Mutating a minibinder against a PEP-CTERM protein

The target was a PEP-CTERM sorting domain-containing protein from Burkholderiales.

Target sequence: MKKTIIASLALCGLAATPAFAANFIGSTGGTSIVTDYSGSGLISFDLDLNDTTPVTLSYQLTAADLLSGLDFNAVLRNLTGAGLHQFSFGLGSASFQSLGTVTRSFDTAYTLSSGQGGQRAWISFGSPEYLDVAIGNPLGNAGAQNWVIATNGLNAGDVLTITASVPEPESCVLALLGLAAVGAWARRRPA

Starting binder sequence: GISLEEFIKEAKKKAEKFDDDEMEKFEKEFEELLKEMDDDELEKYKAYLKYIRAYFERKKRAKKQ

Backbone model:
């Protein structure tokens, strides 16, 4: 009786608590569509980018996600109709431990950078990206490497947010800063 | 004819809905187009075909679950 009860409870525990994958809670922002593919120790999603409104995804972490660094990959599909010059991921309460590969569907030129103590990463495209981008290894390519989110300081049950955004290109940022400066100068004039 | 860029755009939309036979037919048609391409761009389009196949397999795995 004791051995049978223990075995049954262990099987019930395995069946009742599949605590092996981050739980996708939902996403907010614009008209873009998120499809979750996350698994044990992995956050993975497709982002169908229909507009440039930032998209924030929320994941509730499990104990299995915290055994080591949390793998991260995604497929970004550009459905906006315009070329992307940059793309960014921001983490709400975590940092990237490492940035993995980026694979462009057509062109190859890009650079990666990070900031804010590793909480934010940028992909700068060497030519405008009109198609799709694989972040890490969502597709099983032998040469691709997942990004890794550091899990130190996180607990099971914590909600991790990931904000995907289209920052303005550097030249557009300079132009907008110039327009803001001109606009601020013009506003000093009495109306 | 349509331009190659337009062909890729349409293939991207249709590939989401392909079954196995349609994906094979698409791959054969795309490979025939590759034979007509300049060497300069051939590797880019081969890489794109690999991407489309991999994305199809990713979507197929999701549907099985």
């Amino acid at each position: 009786m004791k051995k049978t009860i223990i075995a049954s409870l262990a099987l019930c525990g395995l069946a009742a608590t599949p605590a092996f994958a981050a739980n996708f809670i939902g996403s907010t922002g614009g008209t873009s569509i998120v499809t979750d593919y996350s698994g044990s120790g992995l956050i993975s999603f497709d982002l169908d980018l229909n507009d440039t409104t930032p998209v924030t995804l929320s994941y509730q972490l499990t104990a299995a996600d915290l055994l080591s660094g949390l793998d991260f990959n995604a497929v970004l599909r550009n459905l906006t109709g315009a070329g992307l010059h940059q793309f960014s991921f921001g983490l709400g309460s975590a940092s990237f431990q490492s940035l993995g590969t980026v694979t462009r569907s057509f062109d190859t030129a890009y650079t990666l950078s990070s900031g804010q103590g590793g909480q934010r990463a940028w992909i700068s495209f060497g030519s405008p990206e009109y198609l799709d981008v694989a972040i890490g290894n969502p597709l099983g390519n032998a040469g691709a490497q997942n990004w890794v989110i550091a899990t130190n300081g996180l607990n099971a049950g914590d909600v991790l947010t990931i904000t995907a955004s289209v920052p303005e290109p550097e030249s557009c940022v300079l132009a907008l800063l110039g327009l803001a400066a001109v606009g601020a100068w013009a506003r000093r004039r009495p109306a | 004819g349509i331009s190659l860029e337009e062909f890729i755009k349409e293939a991207k939309k249709k590939a989401e809905k392909f079954d196995d036979d349609e994906m094979e037919k698409f791959e054969k048609e795309f490979e025939e187009l590759l034979k007509e391409m300049d060497d300069d761009e051939l590797e880019k389009y081969k890489a794109y075909l690999k991407y489309i196949r991999a994305y199809f397999e990713r979507k197929k795995r999701a549907k099985k679950q």

Nothing was measured in the laboratory; every structure and outcome here is a computed prediction.

The first design made the binder mutations Lys12Glu + Tyr45Asp + Arg61Ser + Ala62Val, the first in helix 1 and the others in helix 3. The starting binder had no reliable placement on the target, so its contacts were unknown. The predicted verdict on binding was unfavorable. The mutant could not be placed either, leaving no structural explanation, and the starting binder remained the parent sequence.

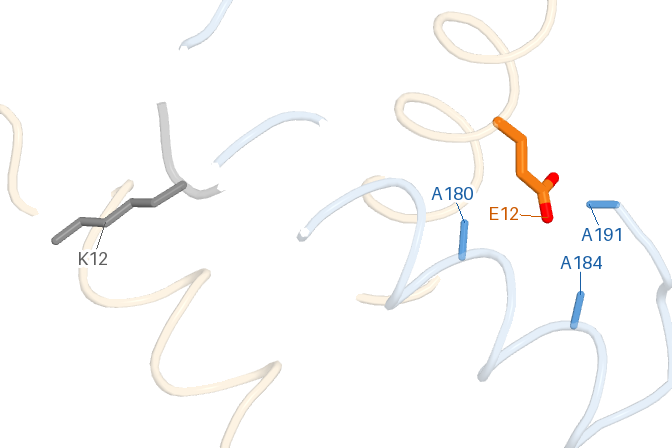
Lys12Glu near target Ala180, Ala184 and Ala191, with the old binder laid onto the new pose (old side chain gray, new one orange, target residues blue). Here and below, any dashes link polar atoms that lie close in one sampled model; some don't hold up in repeat predictions, and the text doesn't count them.

The next design made Tyr51Phe in helix 3, where the tyrosine's partners were likewise unknown. The computed result was an improvement in binding, and this became the parent sequence. The binder now had a defined position, with Phe51 nestled against target Val75, Ser105, Asp132, Val133, Ala134 and Leu139. This largely nonpolar patch probably suited a ring with no hydroxyl to bury.

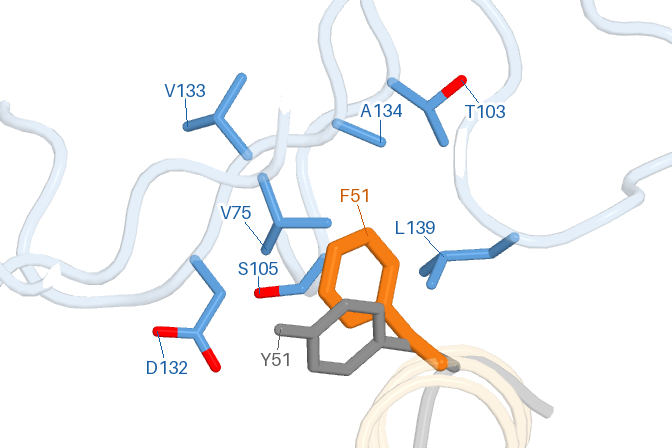
Tyr51Phe with target Val75, Ser105, Asp132, Val133, Ala134 and Leu139.

Lys12Arg + Tyr55Arg changed helices 1 and 3. Binder Lys12 had hydrogen-bonded to the backbone of target Asn78, Tyr130 and Leu131, leaned on Leu79, Leu131 and Asp132, and formed a salt bridge with Asp132. Binder Tyr55 had packed against and hydrogen-bonded to target Arg77. With both mutations applied, predicted binding was greatly enhanced, and both were kept.

The binder shifted. Its Arg12 retained the lysine's polar contacts and added a backbone hydrogen bond to target Arg77, its Arg55 paired with target Asp46, and its Tyr45 reached target Phe106. The new polar contacts may have outweighed having both arginines near the positive Arg77, though neither mutation was tested alone.

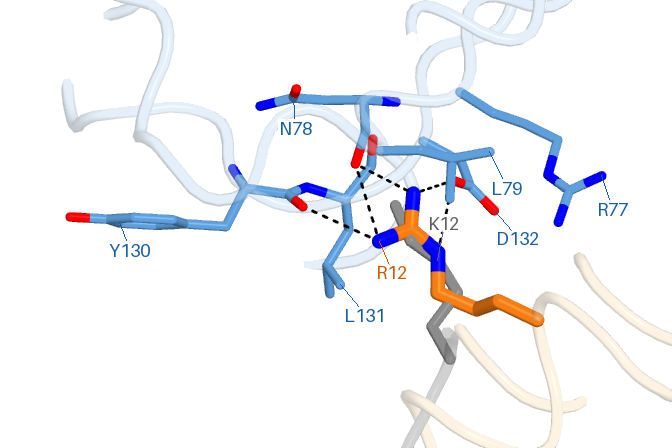
Lys12Arg with target Arg77, Asn78, Leu79, Tyr130, Leu131 and Asp132.

Next came Leu4Met + Glu16Asp + Ala47Thr + Lys64Ser. Glu16, in a binder loop, had formed a salt bridge with target Arg77 while lying near the negative Asp48. Binder Ala47 had grazed target Ser105, while Leu4 and Lys64, near the binder's ends, had no lasting contacts. This design was predicted to bind more tightly than the parent sequence and replaced it. The mutated positions kept the same contacts, which left the gain unexplained, although binder Arg12 now met target Leu79 and binder Glu41 met target Phe106.

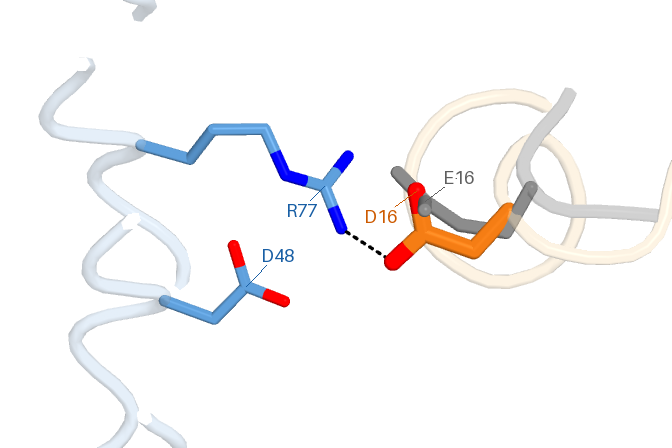
Glu16Asp with target Asp48 and Arg77.

Glu5Phe replaced a helix 1 residue that had no persistent partner on the target. Here the modelled verdict was unfavorable, and the mutation was dropped. Phe5 did rest against target Tyr130 and Leu131, so the contacts did not account for the decline. An added hydrophobic contact was no guarantee of a better design.

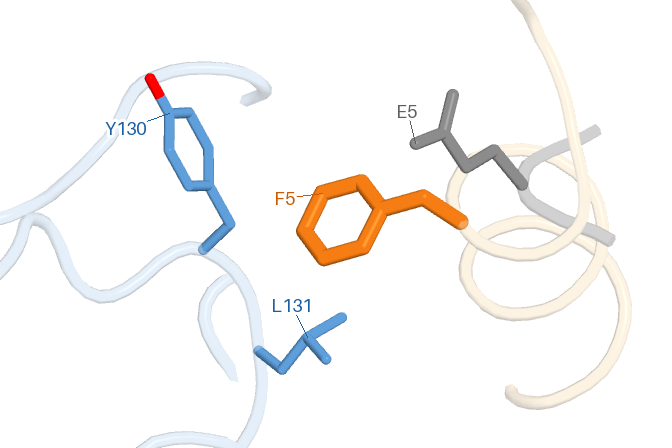
Glu5Phe with target Tyr130 and Leu131.

Tyr45Leu + Ala54Leu altered helix 3, where Tyr45 had lain against target Phe106 and Ala54 against target Leu139. Taking on this pair brought a large predicted loss of binding, so the parent sequence stood. Leu45 only brushed Phe106, Leu54 still met Leu139, and the binder moved, breaking the salt bridge from its Asp16 to target Arg77. Lost aromatic packing, crowding at position 54, or both could have been responsible.

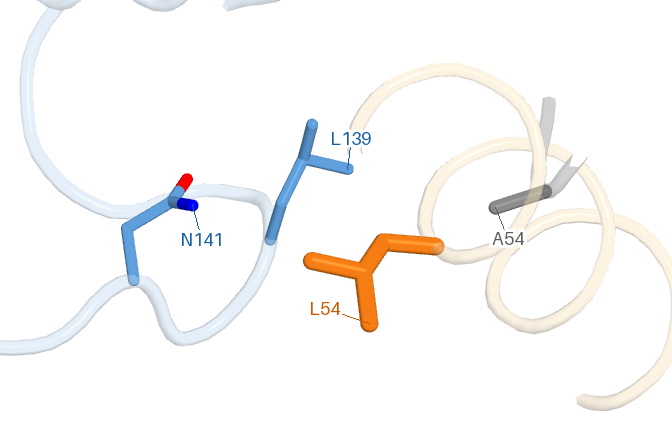
Ala54Leu with target Leu139 and Asn141, the old binder laid onto the new pose.

Tyr48Lys changed a helix 3 residue that had packed against target Ser105 and Leu131 and shared a backbone-to-backbone hydrogen bond with Ser105. With lysine in place, computed binding was sharply reduced, and the mutation was discarded. Lys48 exchanged those contacts for a salt bridge with target Asp132, apparently a poor substitute for the ring's packing.

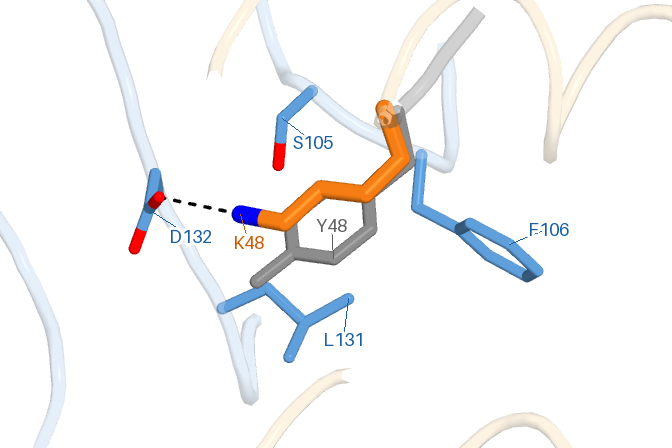
Tyr48Lys with target Ser105, Phe106, Leu131 and Asp132.

Another design combined Met23Tyr + Phe51Tyr + Ala54Thr + Lys59Tyr. Binder Met23, in helix 2, had no regular contact. In helix 3, Phe51 had occupied the patch around target Val75, Ala54 had touched target Leu139, and Lys59 had skimmed target Tyr37. The design was predicted to bind far more loosely than the parent sequence and was set aside. It could no longer be placed reliably. Restoring the hydroxyl at position 51 was a plausible cause, given the earlier effect of removing it, but the other mutations may have contributed.

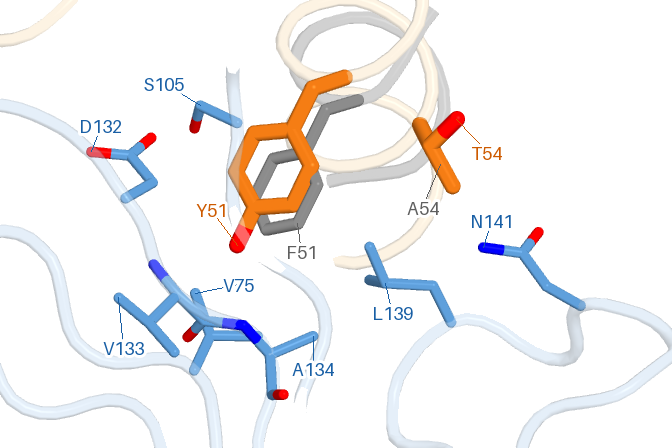
Phe51Tyr + Ala54Thr with target Val75, Ser105, Asp132, Val133, Ala134, Leu139 and Asn141.

Lys12 returned in the design Arg12Lys + Asp16Arg + Lys59Arg + Ala62Asn. Binder Arg12 had engaged target Arg77, Asn78, Leu79, Leu131 and Asp132, and binder Asp16 had paired with Arg77. Binder Ala62 had rested on target Tyr37, which Lys59 only grazed. The predicted verdict was strongly unfavorable, and none of these was kept. No dependable binding mode emerged. Lysine at position 12 had been compatible with a defined pose before, so repulsion between the new Arg16 and target Arg77 was a reasonable, though unproven, suspect.

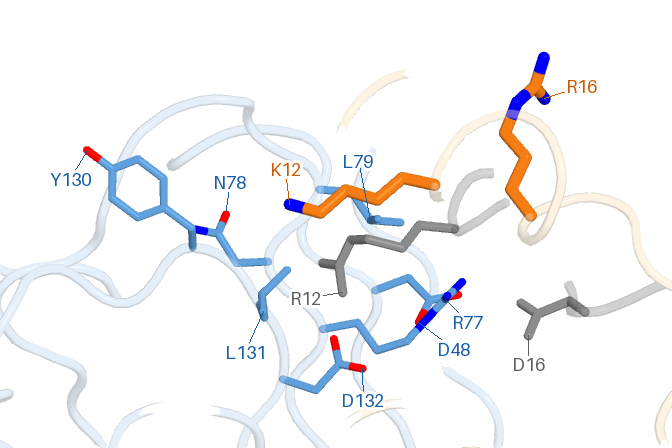
Arg12Lys + Asp16Arg near target Asp48, Arg77, Leu79 and Asp132, the variant laid onto the earlier design's pose.

Tyr45Leu + Tyr48Ala removed the helix 3 rings that had covered target Phe106 (from position 45) and Ser105 and Leu131 (from position 48). The modelled result was a large loss of binding, leaving the parent sequence unchanged. Ala48 kept the backbone hydrogen bond to Ser105 without the packing, and Leu45 scarcely reached Phe106. The smaller side chains probably covered these target loops too thinly.

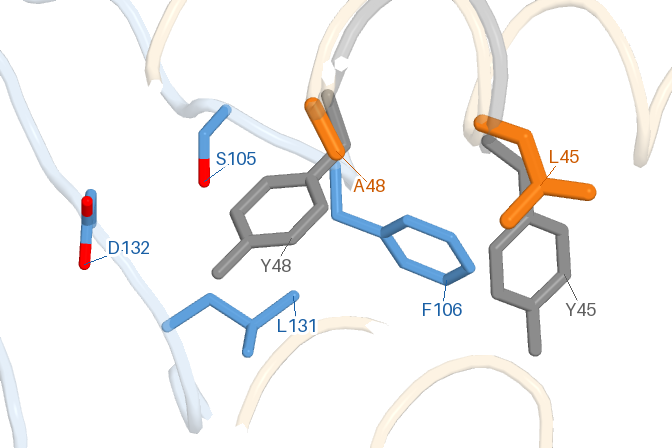
Tyr45Leu + Tyr48Ala with target Ser105, Phe106, Leu131 and Asp132.

Lys44Val + Tyr48Val + Arg58Pro + Ala62Gly ran along helix 3. Lys44 had lain on target Phe106 and paired with Asp107, Tyr48 had met target Ser105 and Leu131, and Ala62 had met target Tyr37. Binder Arg58 had packed against target Tyr37 and Leu139, hydrogen-bonded to Ser44 and the backbone of Phe45 and Pro138, and formed a salt bridge with Asp46. With these mutations applied, expected binding was greatly reduced, and they were rejected. The binder's position became uncertain. Besides removing those side chains, the design introduced proline and glycine, which tend to destabilize helices, so several causes were possible.

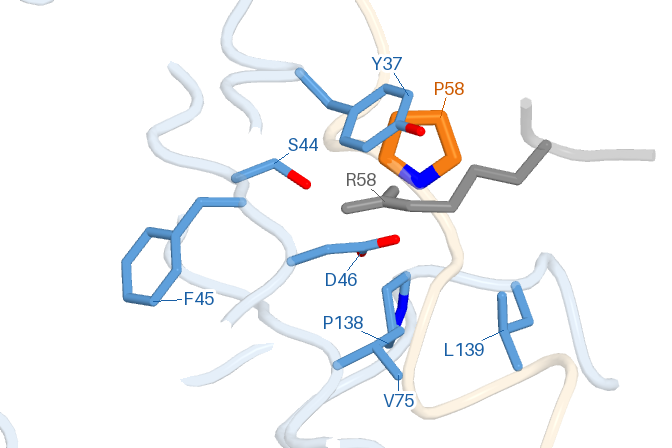
Arg58Pro near target Tyr37, Ser44, Phe45, Asp46, Pro138 and Leu139, the variant laid onto the earlier design's pose.

Tyr48Ala + Ile52Val changed the binder tyrosine lying on target Ser105 and Leu131, along with a helix 3 isoleucine that had no sustained target contact. This design was computed to be a much looser binder than the parent sequence and was not retained. Ala48 again held only the backbone hydrogen bond. The missing ring seemed the likelier cause, although Val52 might have affected the binder's own fold.

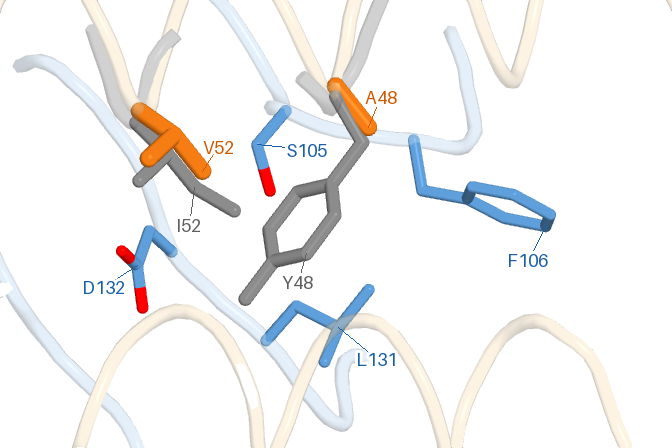
Tyr48Ala + Ile52Val with target Ser105, Phe106, Leu131 and Asp132.

Ile8Thr + Asp16Gln altered a helix 1 residue that had lightly touched target Leu131 and the loop residue paired with target Arg77. The computed verdict was strongly unfavorable, and the parent sequence stayed. Thr8 settled against target Tyr130 and Leu131, while Gln16 met target Leu79 and made no salt bridge. The new packing may have been unable to repay that lost charge pair.

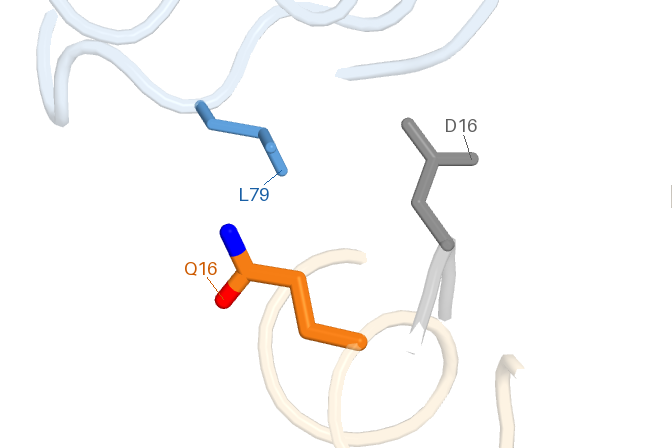
Asp16Gln with target Leu79, the old binder laid onto the new pose.

Tyr48Ala was then made alone, taking the binder's ring away from target Ser105 and Leu131. The predicted result was a large loss of binding, and it was not adopted. The backbone hydrogen bond survived, but binder Arg12 left target Leu79 and binder Glu41 left target Phe106, as with Tyr48Lys. This isolated the tyrosine's importance and suggested that its ring also helped seat other parts of the interface.

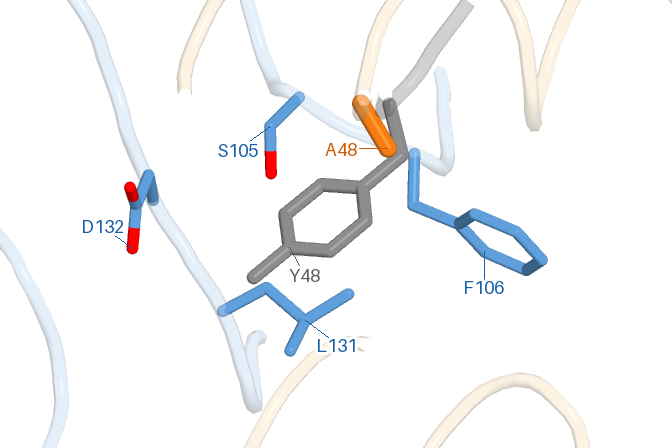
Tyr48Ala with target Ser105, Phe106, Leu131 and Asp132.

Asp16Trp + Glu41Trp replaced acidic residues in the binder's loops. Asp16 had paired with target Arg77 near Asp48, and Glu41 had lain on target Phe106 near the similarly charged Asp107. With both tryptophans present, modelled binding was greatly reduced, and neither was kept. Trp41 still met Phe106, but Trp16 hardly touched Arg77. Binder Arg55 also lost its salt bridges to target Asp46 and Asp48, and binder Tyr45 left Phe106. Lost charge pairing and added bulk probably outweighed any relief from repulsion.

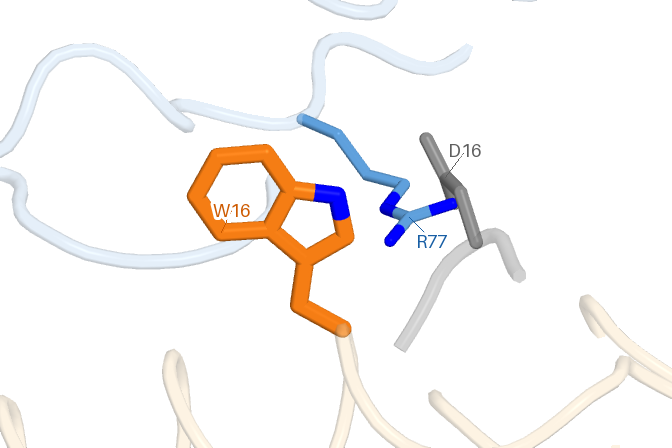
Asp16Trp with target Arg77, the old binder laid onto the new pose.

The best design overall was the fourth, carrying Leu4Met + Lys12Arg + Glu16Asp + Ala47Thr + Tyr51Phe + Tyr55Arg + Lys64Ser. It was predicted to bind far better than the starting binder, through a confidently modelled interface.

Its sequence: GISMEEFIKEARKKADKFDDDEMEKFEKEFEELLKEMDDDELEKYKTYLKFIRARFERKKRAKSQ

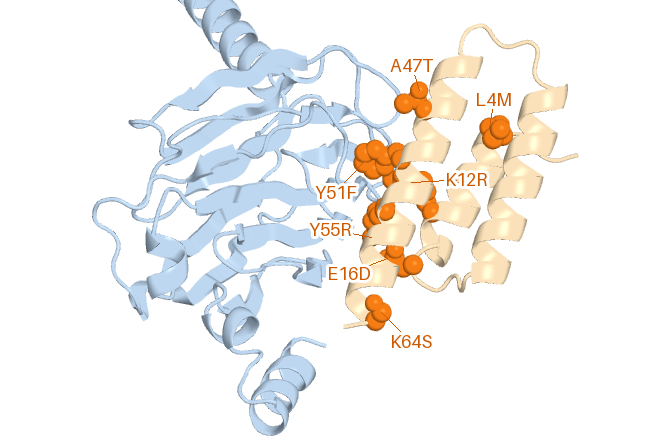
The whole final complex, with the target pale blue, the binder pale orange and side chains that differ from the start as orange spheres.

For this target, the predictions favored an interface carried mainly by binder helix 3. The clearest preferences, each supported by single mutations, were phenylalanine at 51 for the patch around target Val75, Val133 and Leu139, and tyrosine at 48 against target Ser105 and Leu131. Evidence from combined mutations favored complementary charges around those rings: arginine at 12 for target Asp132 and the nearby backbone, an acidic residue at 16 for Arg77, lysine at 44 for Asp107, and arginines at 55 and 58 for the area around Asp46. It also supported keeping binder Tyr45 on target Phe106, and small alanines at 54 and 62 against target Leu139 and Tyr37.

The predictions disfavored a hydroxyl on the ring at 51 and loss of the ring at 48. Less directly, they argued against removing the negative charge at 16, enlarging position 54, or putting helix-breaking residues in helix 3. New hydrophobic contacts or a new salt bridge did not make up for disturbing these positions.